Reading a nanobody interface on a Bacillota transporter

The target is a transporter from Bacillota, and the sequence used here may be just one of its domains: MGFIPQQGPTSPPPSYVPQMSPYAVDLGTISGCLDQYTFIWLNNGDSFWFYLTFVGRTSILGYRFFGGRWNPYTVNLREIISFSCY

The site is a set of strands, including target Y51 to V55 and P72 to T74, with neighboring loops such as G56 to T58. The binder is a nanobody, numbered sequentially rather than by an antibody scheme, and it starts as: QVQLQESGGGLVQAGGSLRLSCAASGRTDGIVVVAWFRQTPGKEREFVAAIFWSSGSTLYADSVKGRLTISRGNAKNTVSLQMNVLKPDDTAVYYCAAAVRTSTRLERYWGQGTQVTVSS

Here is the predicted structure of the unmutated complex.
């Protein structure tokens, strides 16, 4: 079995796009999504699959899925309007 | 189990430089990312910089871009944070953190912290 050392998730995220909750989301709970595929909606209209590795006071660190692969990325918490993890 | 030890903190004048180091020991085979966070009294830890182990990719908080540089250190399993053009607002306890894959999950480890104080 050929295998490159894993730097993030080994598989792509789910192929579906979750439905955003109609209720306000408490960003203080985002640490519950550590090590999970997390769908994130931003206030600028962007949305994407993310994989959390760290949560900080002002930002989260991990990987954003785009271009068919997981890319190192940070997200400012104040830009997040909602998230769902699985 | 992974242990992280920071070093290199201290007192420096505004505009000056410091170099922090983080040494990882123990079961380090699965290191995914090493990051620096900083904390001031009464606030939670704030992201500063990260280096992803396999790709060597680096990320920085907006407040430190162009002034701080994270890199792999010369010694095995070490990470350096070069801090230039320091400002009083950079005063904080700096923590090294590592995310380590041990099986199908990530384990997170934190160092004890090193104080950086920037005087005007």
């Amino acid at each position: 079995m050929g295998f490159i050392p894993q730097q993030g998730p080994t598989s792509p995220p789910p192929s579906y796009v979750p439905q955003m909750s109609p209720y306000a989301v408490d960003l203080g709970t985002i640490s519950g999504c550590l090590d999970q595929y997390t769908f994130i909606w931003l206030n600028n209209g962007d949305s994407f699959w993310f994989y959390l590795t760290f949560v900080g006071r002002t930002s989260i660190l991990g990987y954003r899925f785009f271009g068919g692969r997981w890319n190192p990325y940070t997200v400012n918490l104040r830009e997040i309007i909602s998230f769902s993890c699985y | 189990q992974v242990q992280l030890q920071e070093s290199g903190g201290g007192l420096v004048q505004a505009g000056g430089s410091l170099r922090l180091s983080c040494a990882a020991s123990g079961r380090t085979d699965g290191i995914v990312v090493v990051a620096w966070f900083r904390q001031t009294p009464g606030k939670e830890r704030e992201f500063v910089a990260a280096i992803f182990w396999s790709s060597g990719s680096t990320l920085y908080a907006d407040s430190v871009k162009g002034r701080l540089t994270i890199s792999r250190g010369n010694a095995k399993n070490t990470v350096s944070l070069q801090m230039n053009v320091l400002k009083p607002d950079d005063t904080a306890v700096y923590y090294c953190a590592a995310a380590v894959r041990t099986s199908t999950r990530l384990e997170r480890y934190w160092g004890q912290g090193t104080q950086v104080t920037v005087s005007s």

All structures and binding changes here come from computer prediction, not laboratory measurement. Mutations are always in the binder, and each variant is built on and compared with the current lead, initially the starting design.

Is W53Y+L59Q an upgrade? No, it is a large predicted downgrade. In CDR2, W53 has no steady contact, while L59 rests against target P72 and Y73. The variant has no reliable pose. Polar glutamine may suit that ring-lined patch poorly, but either mutation could be responsible.

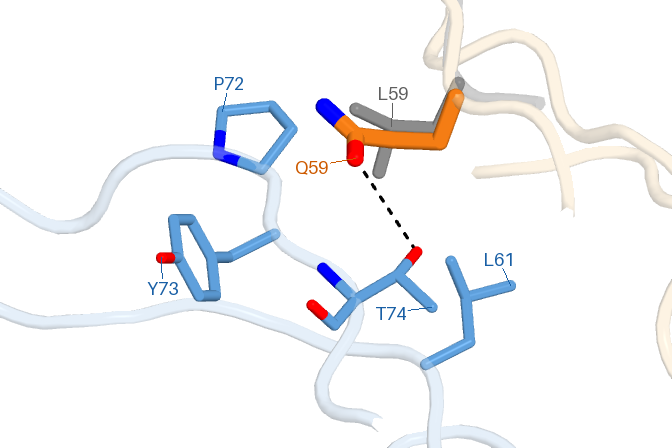
L59Q beside target L61, P72, Y73 and T74, with the old side chain gray, the new one orange and the target blue. These views use one predicted model apiece and draw its polar contacts as dashes; the text goes by what most predictions agree on, which may be fewer bonds.

Is it correct to say that A99T+L106F outperforms the current lead? Incorrect; it is predicted to underperform badly. These CDR3 positions lie against target F54 and T53, respectively. Both grow larger, so crowding is plausible, though the model finds no dependable arrangement to check.

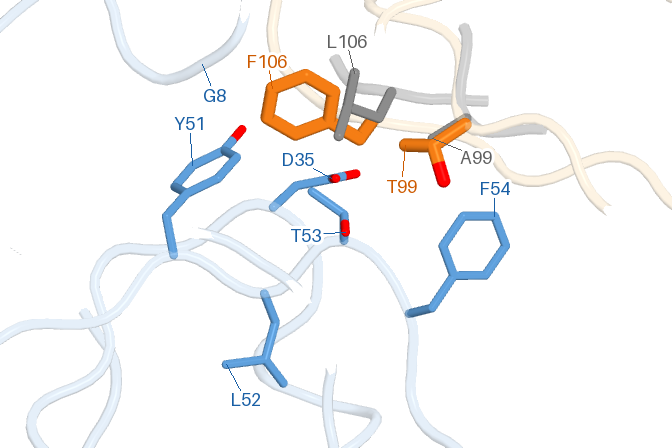
A99T+L106F overlaid on the earlier pose, near target T53 and F54.

Does V33L+R108Q confer improved recognition of the target? Yes, predicted recognition improves greatly, making this the current lead. In CDR1, the longer L33 reaches target T53 as well as F54. In CDR3, Q108 gives up arginine's salt bridge to target D35, contact with L34 and hydrogen bond to the T53 backbone. It stays on target F54, packs against V55 and hydrogen-bonds to that residue's backbone.

The pose also shifts. Binder E44 gains a salt bridge to target R57, and binder K43 leaves that arginine, relieving a clash of like charges. The gain may reflect this whole rearrangement, and neither mutation can be credited alone.

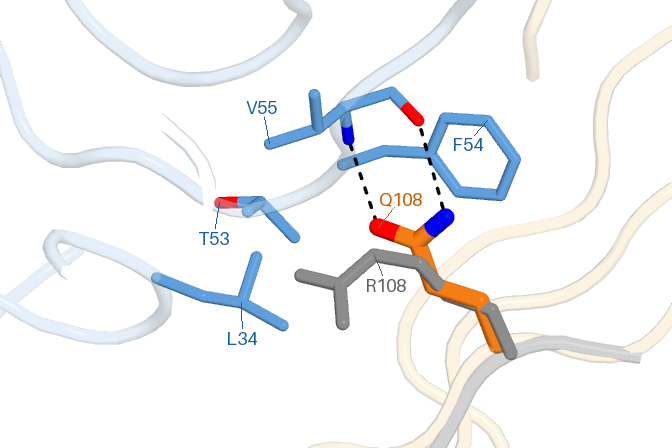
R108Q near target L34, T53, F54 and V55, with the old binder overlaid on the new pose.

Is T104G an upgrade? Yes, it is a predicted upgrade and becomes the current lead. T104 in CDR3 has no steady contact, and glycine only grazes target D35. The contacts explain little, though glycine's flexibility may help the loop settle.

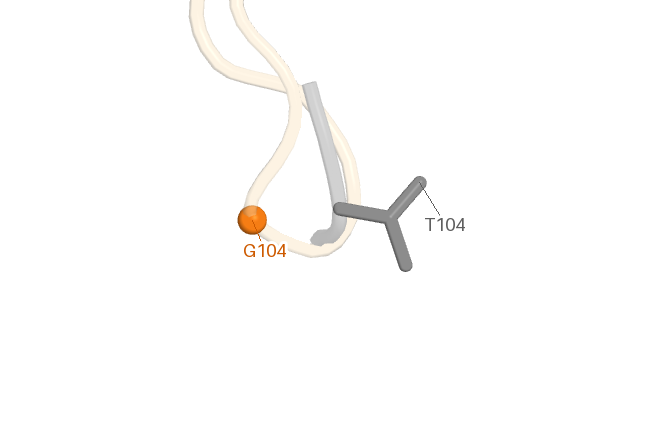
T104G, with no target residue close enough to be drawn.

Is it correct to say that L33W outperforms the current lead? Incorrect; it underperforms in the model. Leucine packs against target T53 and F54, whereas tryptophan hydrogen-bonds to T53 and lies against F54 and L61. Meanwhile, binder A97 loses target F54 and binder L106 loses target L34, suggesting that the bulky ring displaces its neighbors.

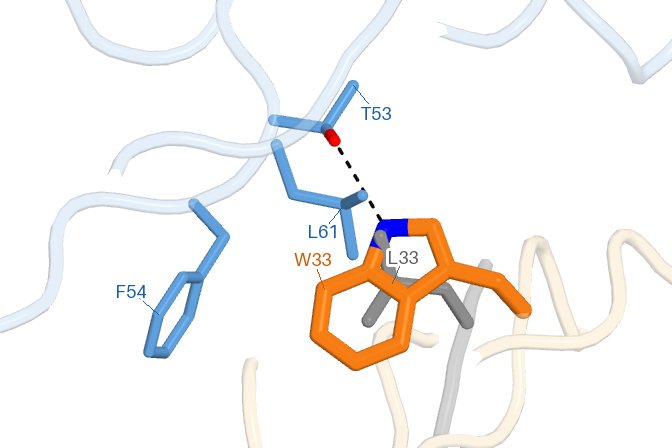
L33W among target T53, F54 and L61.

Does L106N+Q108W confer improved recognition? No, predicted recognition worsens sharply, and no trustworthy pose emerges. L106 had covered target L34, D35 and T53, while Q108 held V55. Asparagine offers less nonpolar surface, and tryptophan may be too large for glutamine's place.

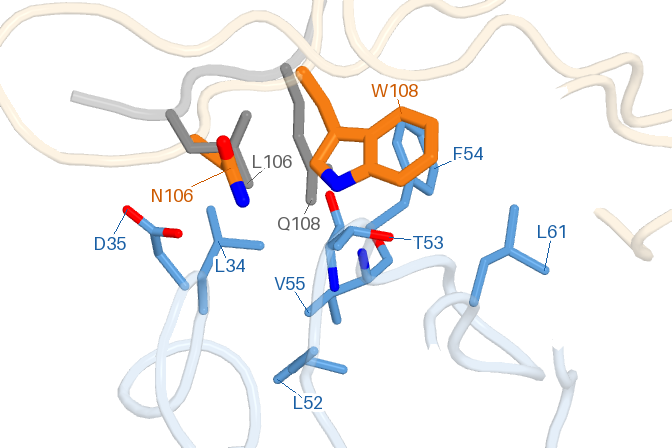
L106N+Q108W overlaid on the earlier pose, near target L34, D35, T53, F54 and V55.

Is V32K+S103D an upgrade? Yes, the model rates it an upgrade, and both mutations join the current lead. Neither V32 in CDR1 nor S103 in CDR3 had a steady contact. Now K32 just brushes target T53 and D103 still has no regular partner, so the contacts leave the gain unexplained.

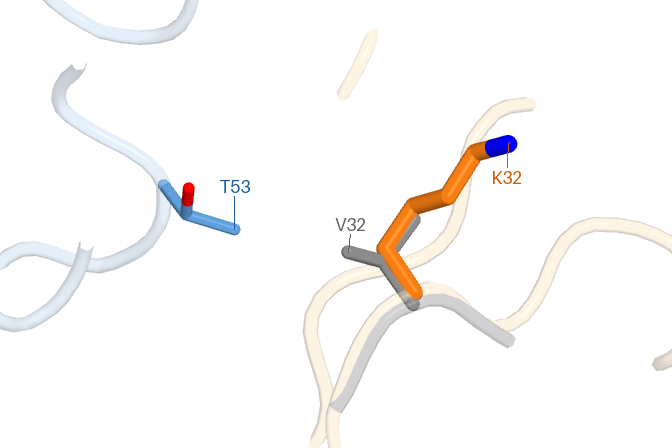
V32K beside target T53.

Is it correct to say that F52L+S57T outperforms the current lead? Incorrect; it is predicted to fall far behind. In CDR2, F52 spreads over target G62, Y63 and P72, and leucine keeps only the latter two. T57 still touches target P72 but lacks serine's hydrogen bond to target Q7. A flat ring probably covers this surface better, although the two effects cannot be separated.

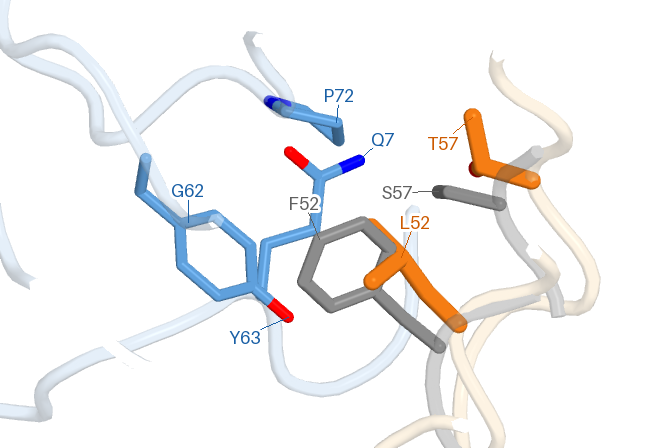
F52L+S57T with target Q7, G62, Y63 and P72.

Does L33F+S55L confer improved recognition? No; predicted recognition is about the same, and the current lead stays. F33 meets target T53, F54 and L61, as leucine does in the lead, and L55 in CDR2 meets target Q7, as serine does. Binder F52 loses target G62 and binder S57 loses its bond to Q7, so those losses alone need not be costly.

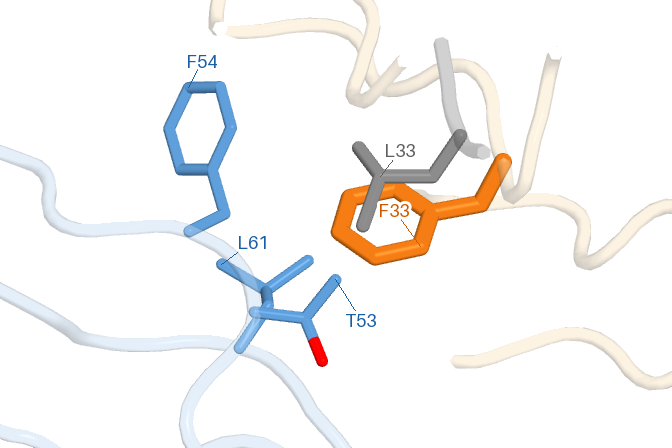
L33F among target T53, F54 and L61.

Is F52V+L59F an upgrade? No, it is a steep computed downgrade, with no settled pose. Both original residues lean on target P72. Valine probably cannot span the surface that F52 covers, while the ring at 59 adds bulk next door.

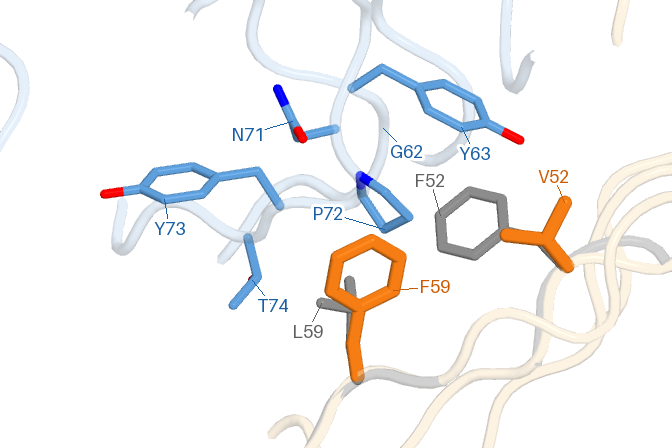
F52V+L59F overlaid on the earlier pose, near target G62, Y63, P72 and Y73.

Is it correct to say that L33I+F52H outperforms the current lead? Incorrect; it is expected to underperform by far, and its placement is uncertain. Isoleucine branches closer to the backbone, perhaps fitting target T53, F54 and L61 less well. Histidine offers a smaller, more polar ring to target Y63 and P72.

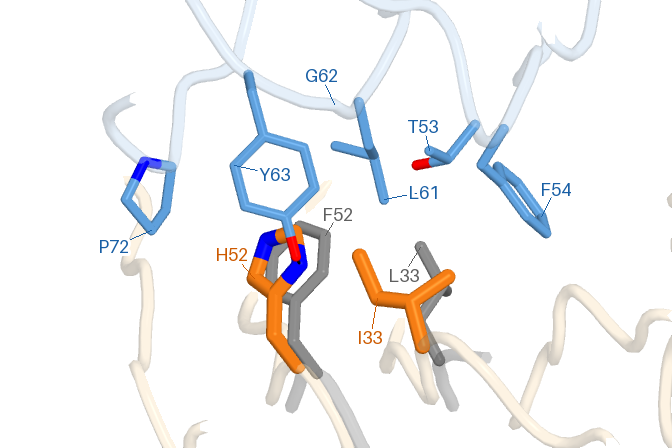
L33I+F52H with target T53, F54, L61, Y63 and P72.

Does K32L+Q108K confer improved recognition? No, modelled recognition worsens greatly, without a reliable pose. K32 only skims target T53, so suspicion falls more on losing the Q108 amide at target V55. Lysine adds charge and cannot accept a hydrogen bond, but its effect is not isolated.

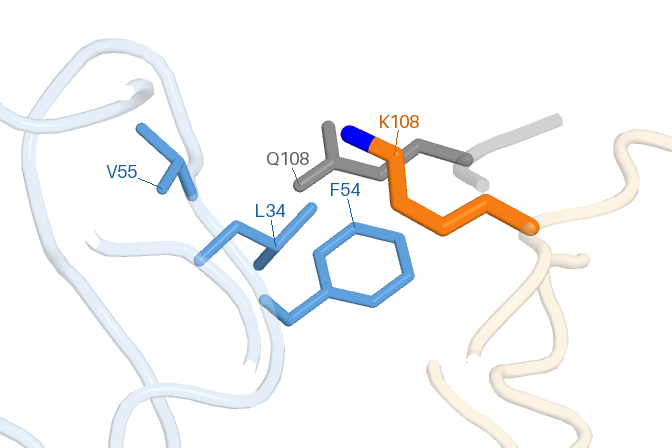
Q108K near target L34, F54 and V55.

Is L59F an upgrade? No, even alone it is a large predicted downgrade. Phenylalanine retains leucine's contacts with target P72 and Y73 and adds T74, while binder S57 loses its bond to target Q7. These contacts do not account for so large a drop, but the position appears to prefer leucine's shape.

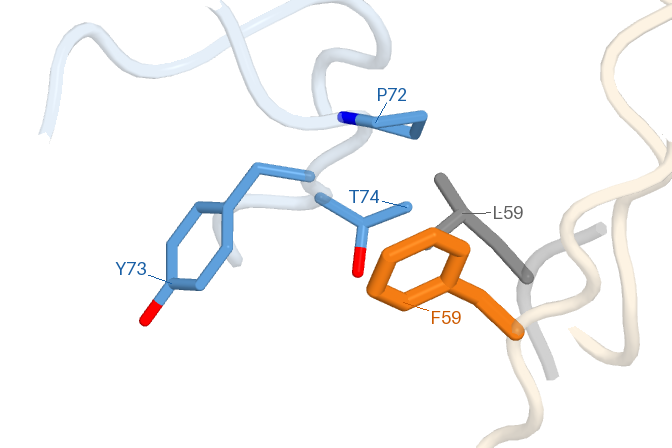
L59F against target P72, Y73 and T74.

Is it correct to say that K32V+Q108R outperforms the current lead? Incorrect; restoring these starting residues is predicted to cost a great deal. V32 touches target Q7 instead of T53. R108 keeps target F54 and the hydrogen bond to the V55 backbone but no longer packs against V55, and binder L33 loses target T53. That hydrogen bond apparently is not enough by itself.

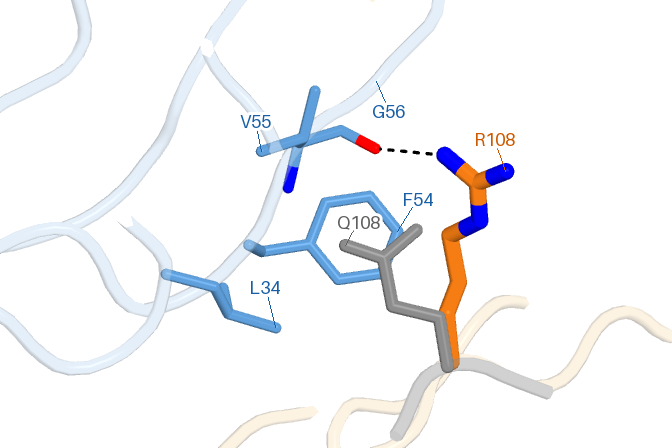
Q108R near target L34, F54, V55 and G56.

Does R101G+Q108R confer improved recognition? No, predicted recognition is far worse. In the lead, R101 in CDR3 forms a salt bridge with target D35 and a hydrogen bond with Y51, and glycine keeps neither. The pose shifts, leaving R108 away from target F54 and V55, in faint contact with target M20 to A24, I81 and S82. Two likely anchors vanish together.

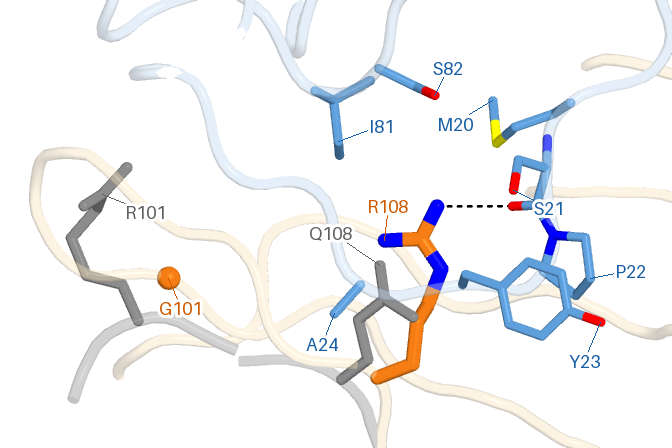
R101G+Q108R near target M20 to A24, I81 and S82, with the old binder overlaid on the new pose.

Is F52W+R101Y an upgrade? No, it is a major predicted downgrade. W52 keeps phenylalanine's partners and adds hydrogen bonds to target T53 and Y63. Y101 rests on target D35 but loses the salt bridge and the bond to Y51. The lost charge pair may outweigh the new bonds, or tryptophan may itself fit poorly.

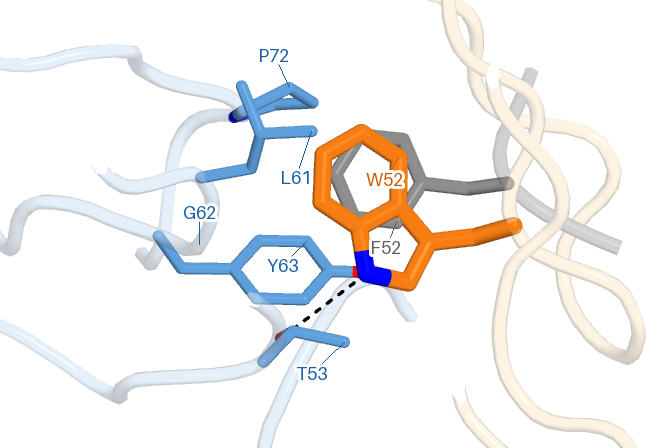
F52W with target T53, L61, G62, Y63 and P72.

Is it correct to say that F52N+R101H outperforms the current lead? Incorrect; it underperforms heavily in the model, which cannot place it with confidence. Asparagine removes the ring over target Y63 and P72, and histidine, shorter and mostly uncharged, is probably a weak substitute for arginine at target D35.

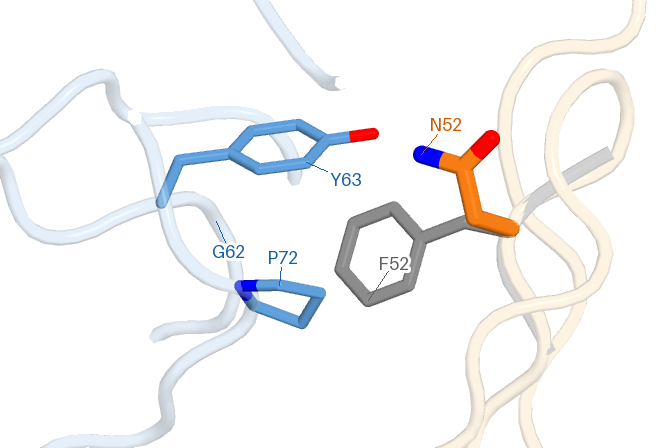
F52N overlaid on the earlier pose, near target G62, Y63 and P72.

Does A97L+Q108Y confer improved recognition? No, computed recognition worsens markedly, and no convincing pose is found. Both CDR3 residues border target F54, so enlarging them may overfill the space around its ring while also removing glutamine's bond to target V55.

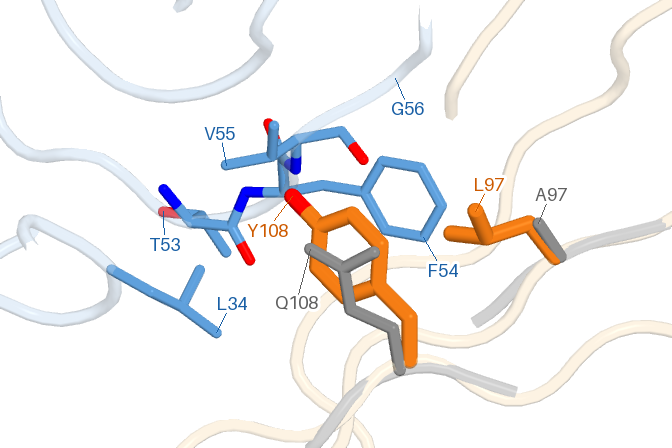
A97L+Q108Y overlaid on the earlier pose, near target T53, F54 and V55.

The best design overall carries V32K+V33L+S103D+T104G+R108Q. It has a confidently modelled interface and is predicted to bind far better than the start: QVQLQESGGGLVQAGGSLRLSCAASGRTDGIKLVAWFRQTPGKEREFVAAIFWSSGSTLYADSVKGRLTISRGNAKNTVSLQMNVLKPDDTAVYYCAAAVRTDGRLEQYWGQGTQVTVSS

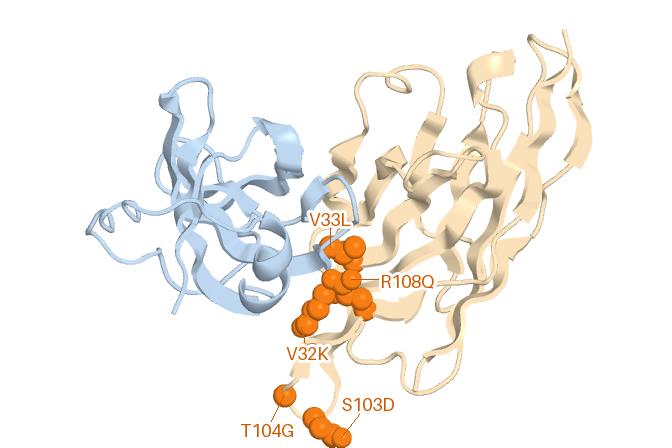
The final complex, with the target pale blue, the binder pale orange and side chains that differ from the start as orange spheres.

The predictions favor a snug, largely nonpolar surround for target T53, F54 and L61, supplied by binder L33, L106, small A97 and A99, and framework F37, F47 and W110. Position 33 appears to tolerate phenylalanine, but tryptophan fares worse. Around target Y63, P72 and Y73, the model favors the ring of binder F52 beside leucine at 59.

At the polar contacts, the predictions favor binder Q108 at the target V55 backbone and R101 at target D35 and Y51, with framework E44 paired to target R57. G104 and the K32 and D103 pair are favored too, for reasons the contacts do not reveal. They argue against phenylalanine at 59, extra bulk around target F54, and replacing binder F52, R101 or Q108, though those three are only ever changed alongside another mutation. More contacts do not by themselves make a better predicted binder.